How does a small protein grip a surface where greasy side chains lie beside charged groups and exposed backbone? Burying the greasy parts pays, but every polar group stripped of water needs a new partner. Our target is a copper-binding protein from an Alphaproteobacteria bacterium, and our binder is a 75-residue minibinder.

Target: MTLVRNLALAGLVAVGLAGPAGAAGNLTTGATTIKIDLTPDKKFSTTAIEMETGKAYNLDITQRGTTEMQFHAPDLFGNSYIFQIVIEGKEIKPTGLRFLEFDEGGTIRVHLVPIRIGAFKYWVQGQEATMTGTVTVK

Starting design: MEYLIADITFKELQDFIDENNATLDDAEPEPEDYLEDDELVHAFRIDTPSGEVIIIYLYLDKDNELYLKARYYRN

Backbone model:
Amino acid sequence: MTLVRNLALAGLVAVGLAGPAGAAGNLTTGATTIKIDLTPDKKFSTTAIEMETGKAYNLDITQRGTTEMQFHAPDLFGNSYIFQIVIEGKEIKPTGLRFLEFDEGGTIRVHLVPIRIGAFKYWVQGQEATMTGTVTVK
Amino acid sequence: MEYLIADITFKELQDFIDENNATLDDAEPEPEDYLEDDELVHAFRIDTPSGEVIIIYLYLDKDNELYLKARYYRN
Repeated sequence: MTLVRNLALAGLVAVGLAGPAGAAGNLTTGATTIKIDLTPDKKFSTTAIEMETGKAYNLDITQRGTTEMQFHAPDLFGNSYIFQIVIEGKEIKPTGLRFLEFDEGGTIRVHLVPIRIGAFKYWVQGQEATMTGTVTVK
Repeated sequence: MEYLIADITFKELQDFIDENNATLDDAEPEPEDYLEDDELVHAFRIDTPSGEVIIIYLYLDKDNELYLKARYYRN
């Protein structure tokens, strides 16, 4: 069975209508907040996160210490639609995202919708031994 | 060459990628892909191992609901 054959249903918008994913794409009322803390002892508050494709998430990444840290998640960011980044109430609508740099404490919110399934790692540059986690997108 | 455009769900896209071990890359939209009322947010290209090419469009409607359309070629 191929997507082409399933989609050879020109005008058949009913394919997949039984799915529970009808609310999955709403960016303003459907976003789930997931928090990741970068702790002063150089650890993540969580190293295992689950997401679903087509659902909206606010990924709130908070530096709790004062050490300069770069948060990297290129596979998650590159396989998601990044709706916006929020820093202290300011919204940025990017066309791409390499990494987030925390020169001091604070929260950066990444508002995204994962598009592709997979297991996508995140880490702090130079601290991978203690600061690596995985987002599993289904 | 004729092509068809159909609505698909995120689940259908996920199932297709899984079933076919397909790749998903960025695609450049054509002028006719832009809609009058809804925003074209992004376009993707799927290549199947059998050589089929499918274009996936991500649209945002005025109620901030995301949805997908697929463009594929009929043999």

Every structure and outcome here is computed; nothing is measured. Each mutant is built on, and compared with, the working design, the best so far. Residues belong to the binder unless labelled as the target's.

## Helix 1 and strand 3

Q: What do we get from Q14N+F44W?

A: The pair is predicted to boost binding greatly and becomes the working design. The start has no reliable placement on the target. Now N14 hydrogen-bonds to target R116 and the backbone of target I115 and I117, while W44 rests against target I115. A shorter amide and a broader ring plausibly suit this loop, though their contributions cannot be separated.

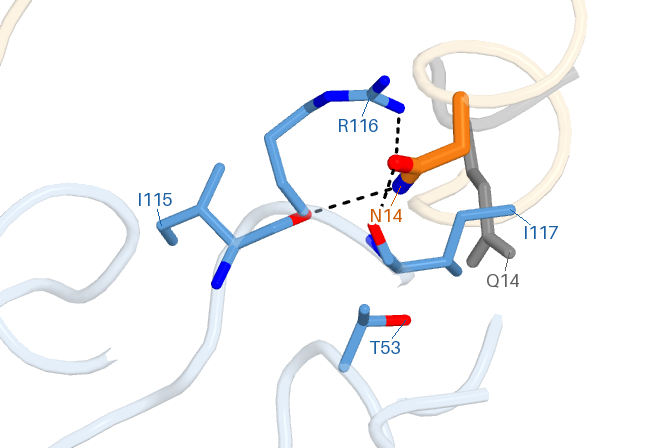
Q14N near target T53, I115, R116 and I117, with the old binder overlaid on the new pose (old side chain gray, new orange, target blue). Here and below, any dashes link polar atoms that lie close in one sampled model; the description keeps to bonds found in a majority of the models.

## Trimming the strands

Q: How does Y3F+E65S+R71A fare?

A: It is predicted to be harmless, but is not kept. On strand 5, E65 hydrogen-bonds to target N26, whereas S65 only grazes it, so that bond seems dispensable. F3 brushes target L7, and position 71 has no lasting partner either way.

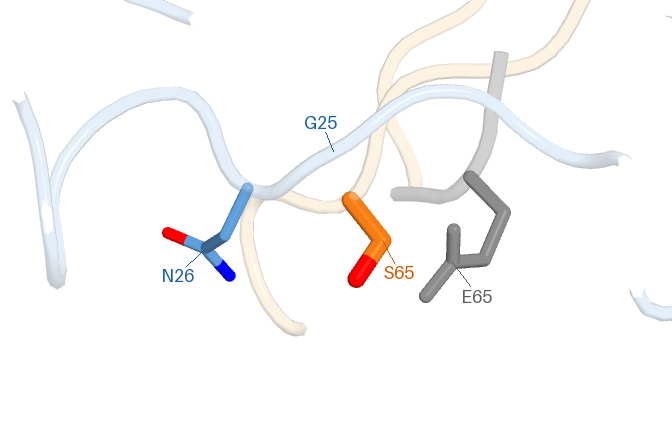
E65S beside target G25 and N26.

## Along strand 5

Q: What about T23I+N64G+L66I+K69A?

A: Predicted binding is about unchanged, and the working design stays. G64 loses the hydrogen bond to target T28, while I66 extends its packing from target V113 to G25 and L27. Both positions keep their backbone bonds to the target, which may explain the tolerance.

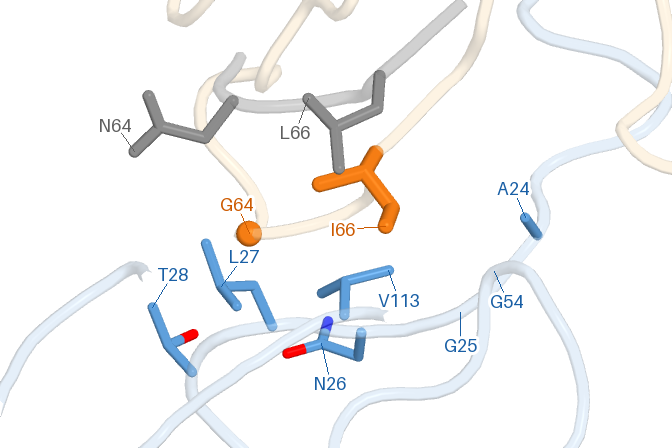
L66I and N64G with target G25, L27, T28 and V113.

## Three hydrophobic positions

Q: What follows from I5L+F10D+L60W?

A: This mutant is predicted to destabilize the complex severely, leaving no trustworthy pose. In the working design, F10 on helix 1 nestles against target T53, G54 and I115, and L60 on strand 4 meets target L27. Burying aspartate's charge is probably costly, and tryptophan may crowd its site.

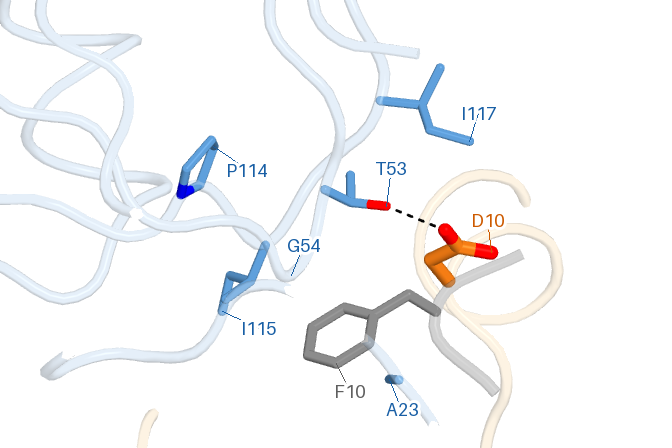
F10D near target T53, G54 and I115.

## Exchanging polarity

Q: Where does L13Q+D18T+L35R+N64L land?

A: It comes out far behind in the prediction. L64 lies against target T28 and F83 but forfeits N64's hydrogen bonds to target L27 and T28. T18 drops the salt bridge to target R116, and the unchanged N14 loses much of its hold. The damage may be shared among several mutations.

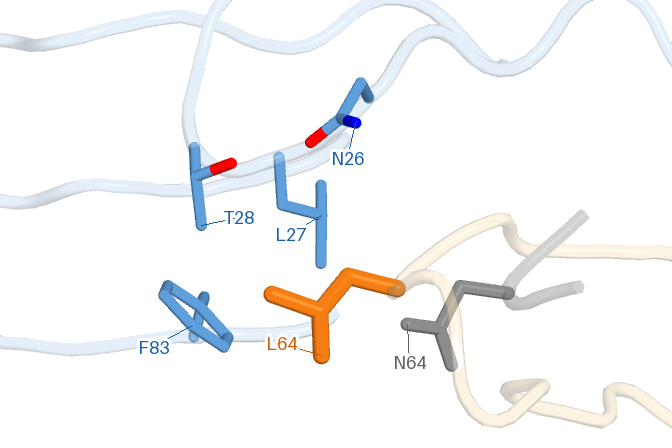
N64L with target N26, L27, T28 and F83.

## In and before helix 1

Q: What does T9P+N14Y+I17Q do?

A: It is predicted to impair binding greatly. Y14 leans on target I117 without any of asparagine's hydrogen bonds, and position 17 moves from target R116 to I117. P9 loosens a loop contact too. Tyrosine seems too long to bond where the small amide does.

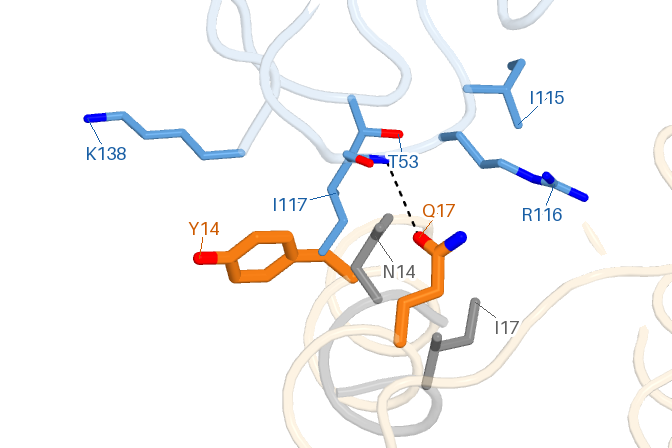
N14Y and I17Q near target I115, R116 and I117, with the old binder overlaid on the new pose.

## Rearranging charges

Q: And D18K+E32D+L35E+R71N?

A: The set is predicted to be harmless, though it is not adopted. On helix 1, K18 gives up D18's salt bridge to target R116; the other three positions make no lasting contact before or after. The bridge appears optional, although a new contact between F16 and target L12 may compensate.

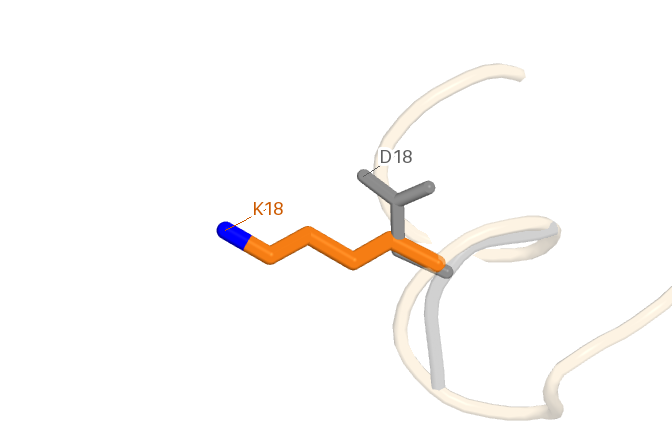
D18K, with the old binder overlaid on the new pose and no target residue near enough to draw.

## Two rings and an amide

Q: How does L24F+V41F+L66N compare?

A: It is predicted to improve binding and becomes the working design. Loop residue F24 adds target I115 to leucine's contact with target R116. On strand 3, F41 reaches beyond target Y81 to L27 and F83. N66 trades packing against target V113 for hydrogen bonds to the backbone of target G25 and G54. Any of these could contribute.

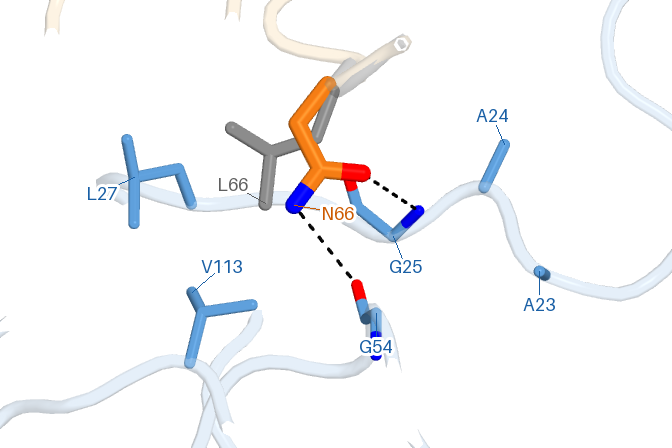
L66N near target G25, G54 and V113, with the old binder overlaid on the new pose.

## A pair of tryptophans

Q: What happens with L13W+F24W?

A: The pair is predicted to diminish binding sharply. W13 presses on target I115, which leucine only brushes, and W24 adds target N79 to phenylalanine's partners. The binder shifts, but the contacts do not explain the loss.

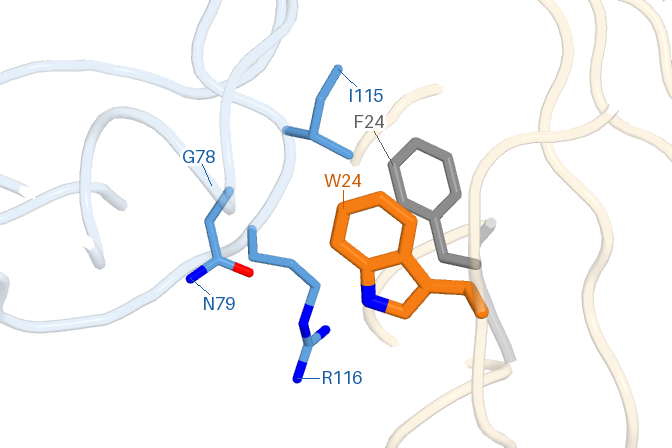
F24W with target N79, I115 and R116.

## Helix 1 and strand 4

Q: What would you expect of E12W+L58W?

A: It comes out behind in the prediction. W12 only skims target L17. W58 keeps leucine's contact with target Y81 and adds target L27 and V113, but W44 loses target Y81. One large ring may be displacing another.

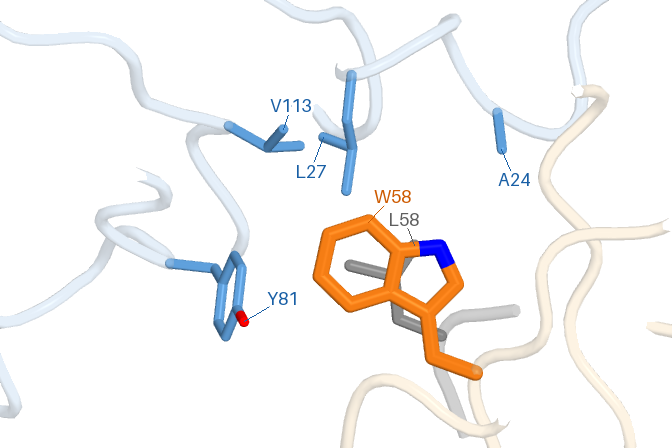
L58W with target L27, Y81 and V113.

## Strands 3 and 4

Q: How about W44V+L58R?

A: These mutations are predicted to be very harmful, and no dependable pose remains. In the working design, W44 and L58 both lie against target Y81, and W44 also meets target I115. Shrinking one and charging the other probably dismantles a hydrophobic cluster.

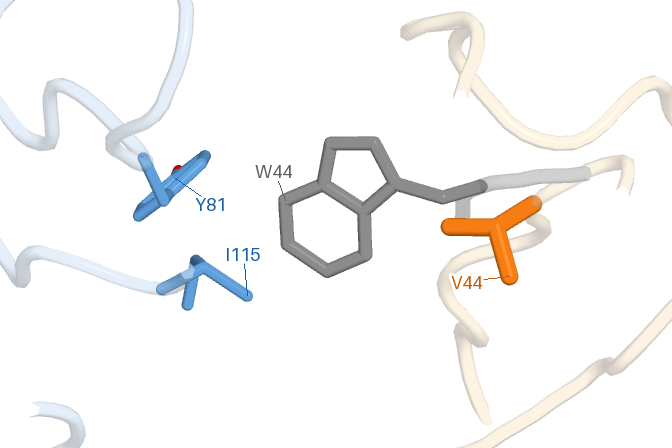
W44V near target Y81 and I115, with the mutant overlaid on the earlier pose.

## Three loop positions

Q: What comes of F24Q+D63R+R74E?

A: The mutant is predicted to destabilize the complex greatly. Q24 abandons target I115 and R116, and N66 loses its backbone pairing with target G25. Positions 63 and 74 hardly engage the target either way, so losing the nonpolar side chain at 24 is the likeliest cause.

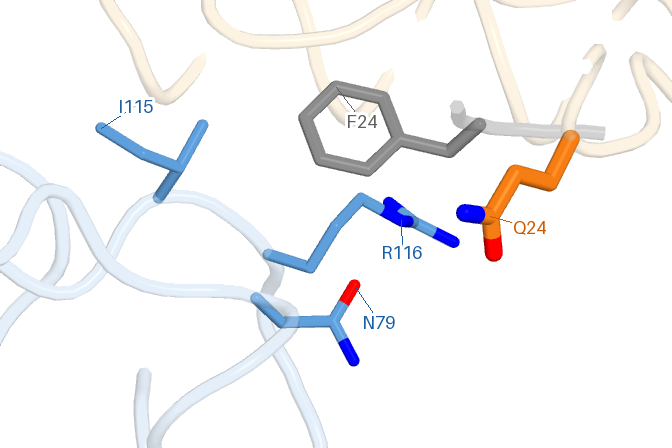
F24Q near target N79, I115 and R116.

## Helix and tail

Q: Does E12S+R74W change anything?

A: Yes, it is predicted to impair binding severely. Neither original residue has a steady partner, and only S12 gains one, target L12. The binder shifts and F41 leaves target L27 and F83, for reasons the local contacts do not reveal.

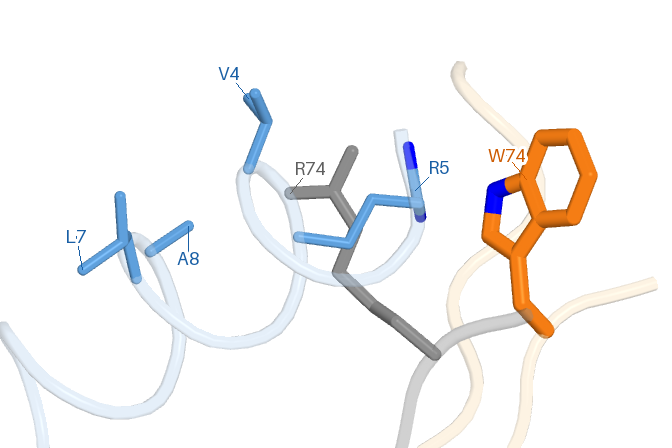
R74W near target V4, R5, L7 and A8.

## Like for like

Q: What is the effect of A6L+F10M+L13I+R74K?

A: It comes out far behind in the prediction. M10 keeps most of F10's partners but loses target A23, I13 slips off target I115, and position 6 moves from target G16 to L9 and L12. N66 also loses its bond to target G54. Shape may matter as much as greasiness here.

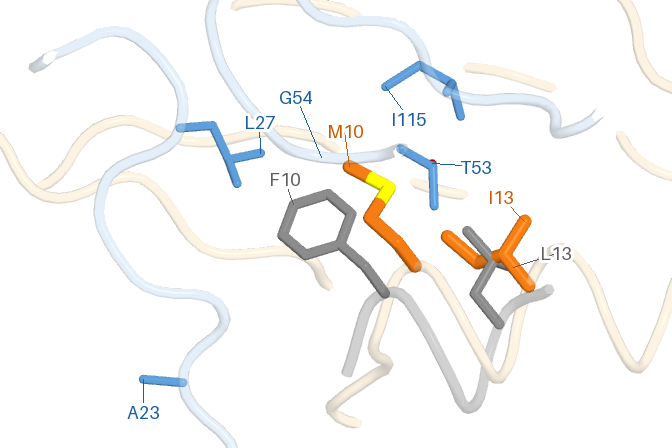
F10M and L13I with target A23, T53, G54 and I115.

## One larger, one smaller

Q: Where does F16W+L58S leave us?

A: It is predicted to diminish binding greatly. W16 gains only a glancing contact with target L7. S58 still meets target Y81, but F41 loses target L27, and strand 5 loses backbone bonds to target G25 and N26. Serine may support the sheet less well than leucine.

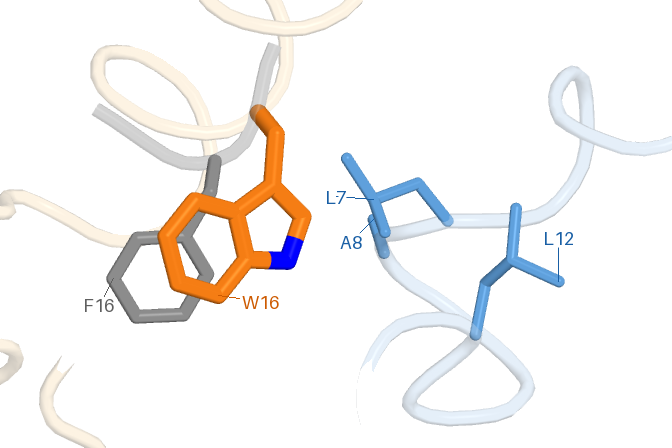
F16W near target L7, A8 and L12.

## Across the strands

Q: What does D26P+F41Q+N66I+N75Q bring?

A: It is predicted to stabilize the complex and is kept. Q41 exchanges phenylalanine's broad packing for a hydrogen bond to target Y81. I66 gives up asparagine's side-chain bonds, keeps the backbone pairing with target G25, and packs against target L27 and V113. D63 and E65 regain bonds to target N26, while positions 26 and 75 remain unengaged. Isoleucine at 66 also appears in an earlier, neutral mutant, so it cannot simply take the credit.

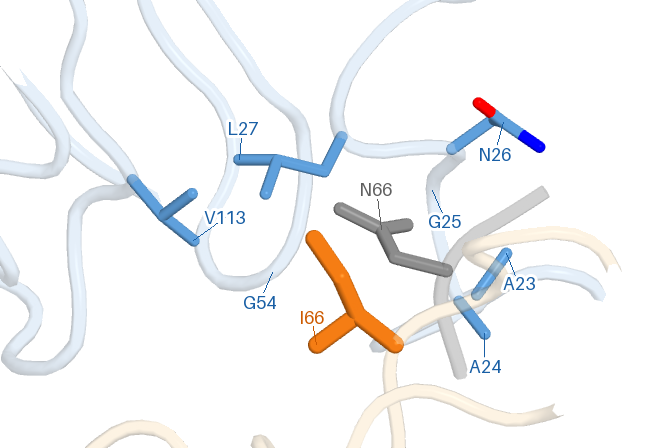
N66I with target G25, L27, G54 and V113.

## What this target wants

That mutant is the best overall, far ahead of the start in the prediction, and carries Q14N+L24F+D26P+V41Q+F44W+L66I+N75Q.

Final design: MEYLIADITFKELNDFIDENNATFDPAEPEPEDYLEDDELQHAWRIDTPSGEVIIIYLYLDKDNEIYLKARYYRQ

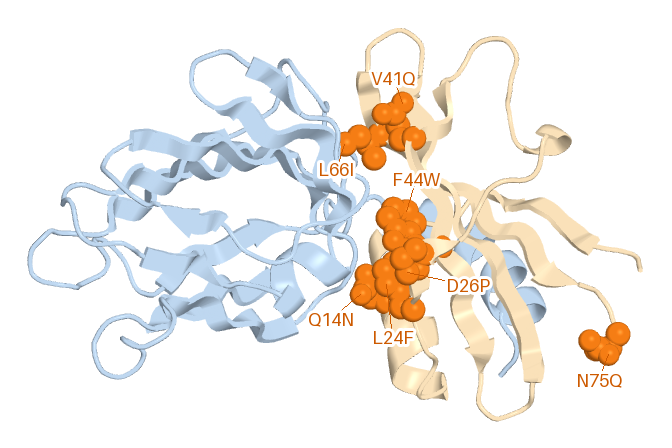
The final complex, target pale blue and binder pale orange, with side chains changed from the start as orange spheres.

The predictions favor a small amide at 14, bonding to the target's I115–I117 loop, with F10, F24 and W44 gathered around target I115. They favor W44 and a medium-sized hydrophobic residue at 58 against target Y81, where Q41 adds a hydrogen bond, and leucine at 60 against target L27. Positions 64 and 66 pair with target L27 and G25 through their backbones, and accept more than one side chain. The salt bridge from D18 and the hydrogen bond from E65 look optional.

Because the mutations come in groups, each preference is an inference. With that caution, the predictions argue against charge at 10 or 58, a bulky ring at 14, a small residue at 44, and either tryptophan or a polar side chain at 24 or 58.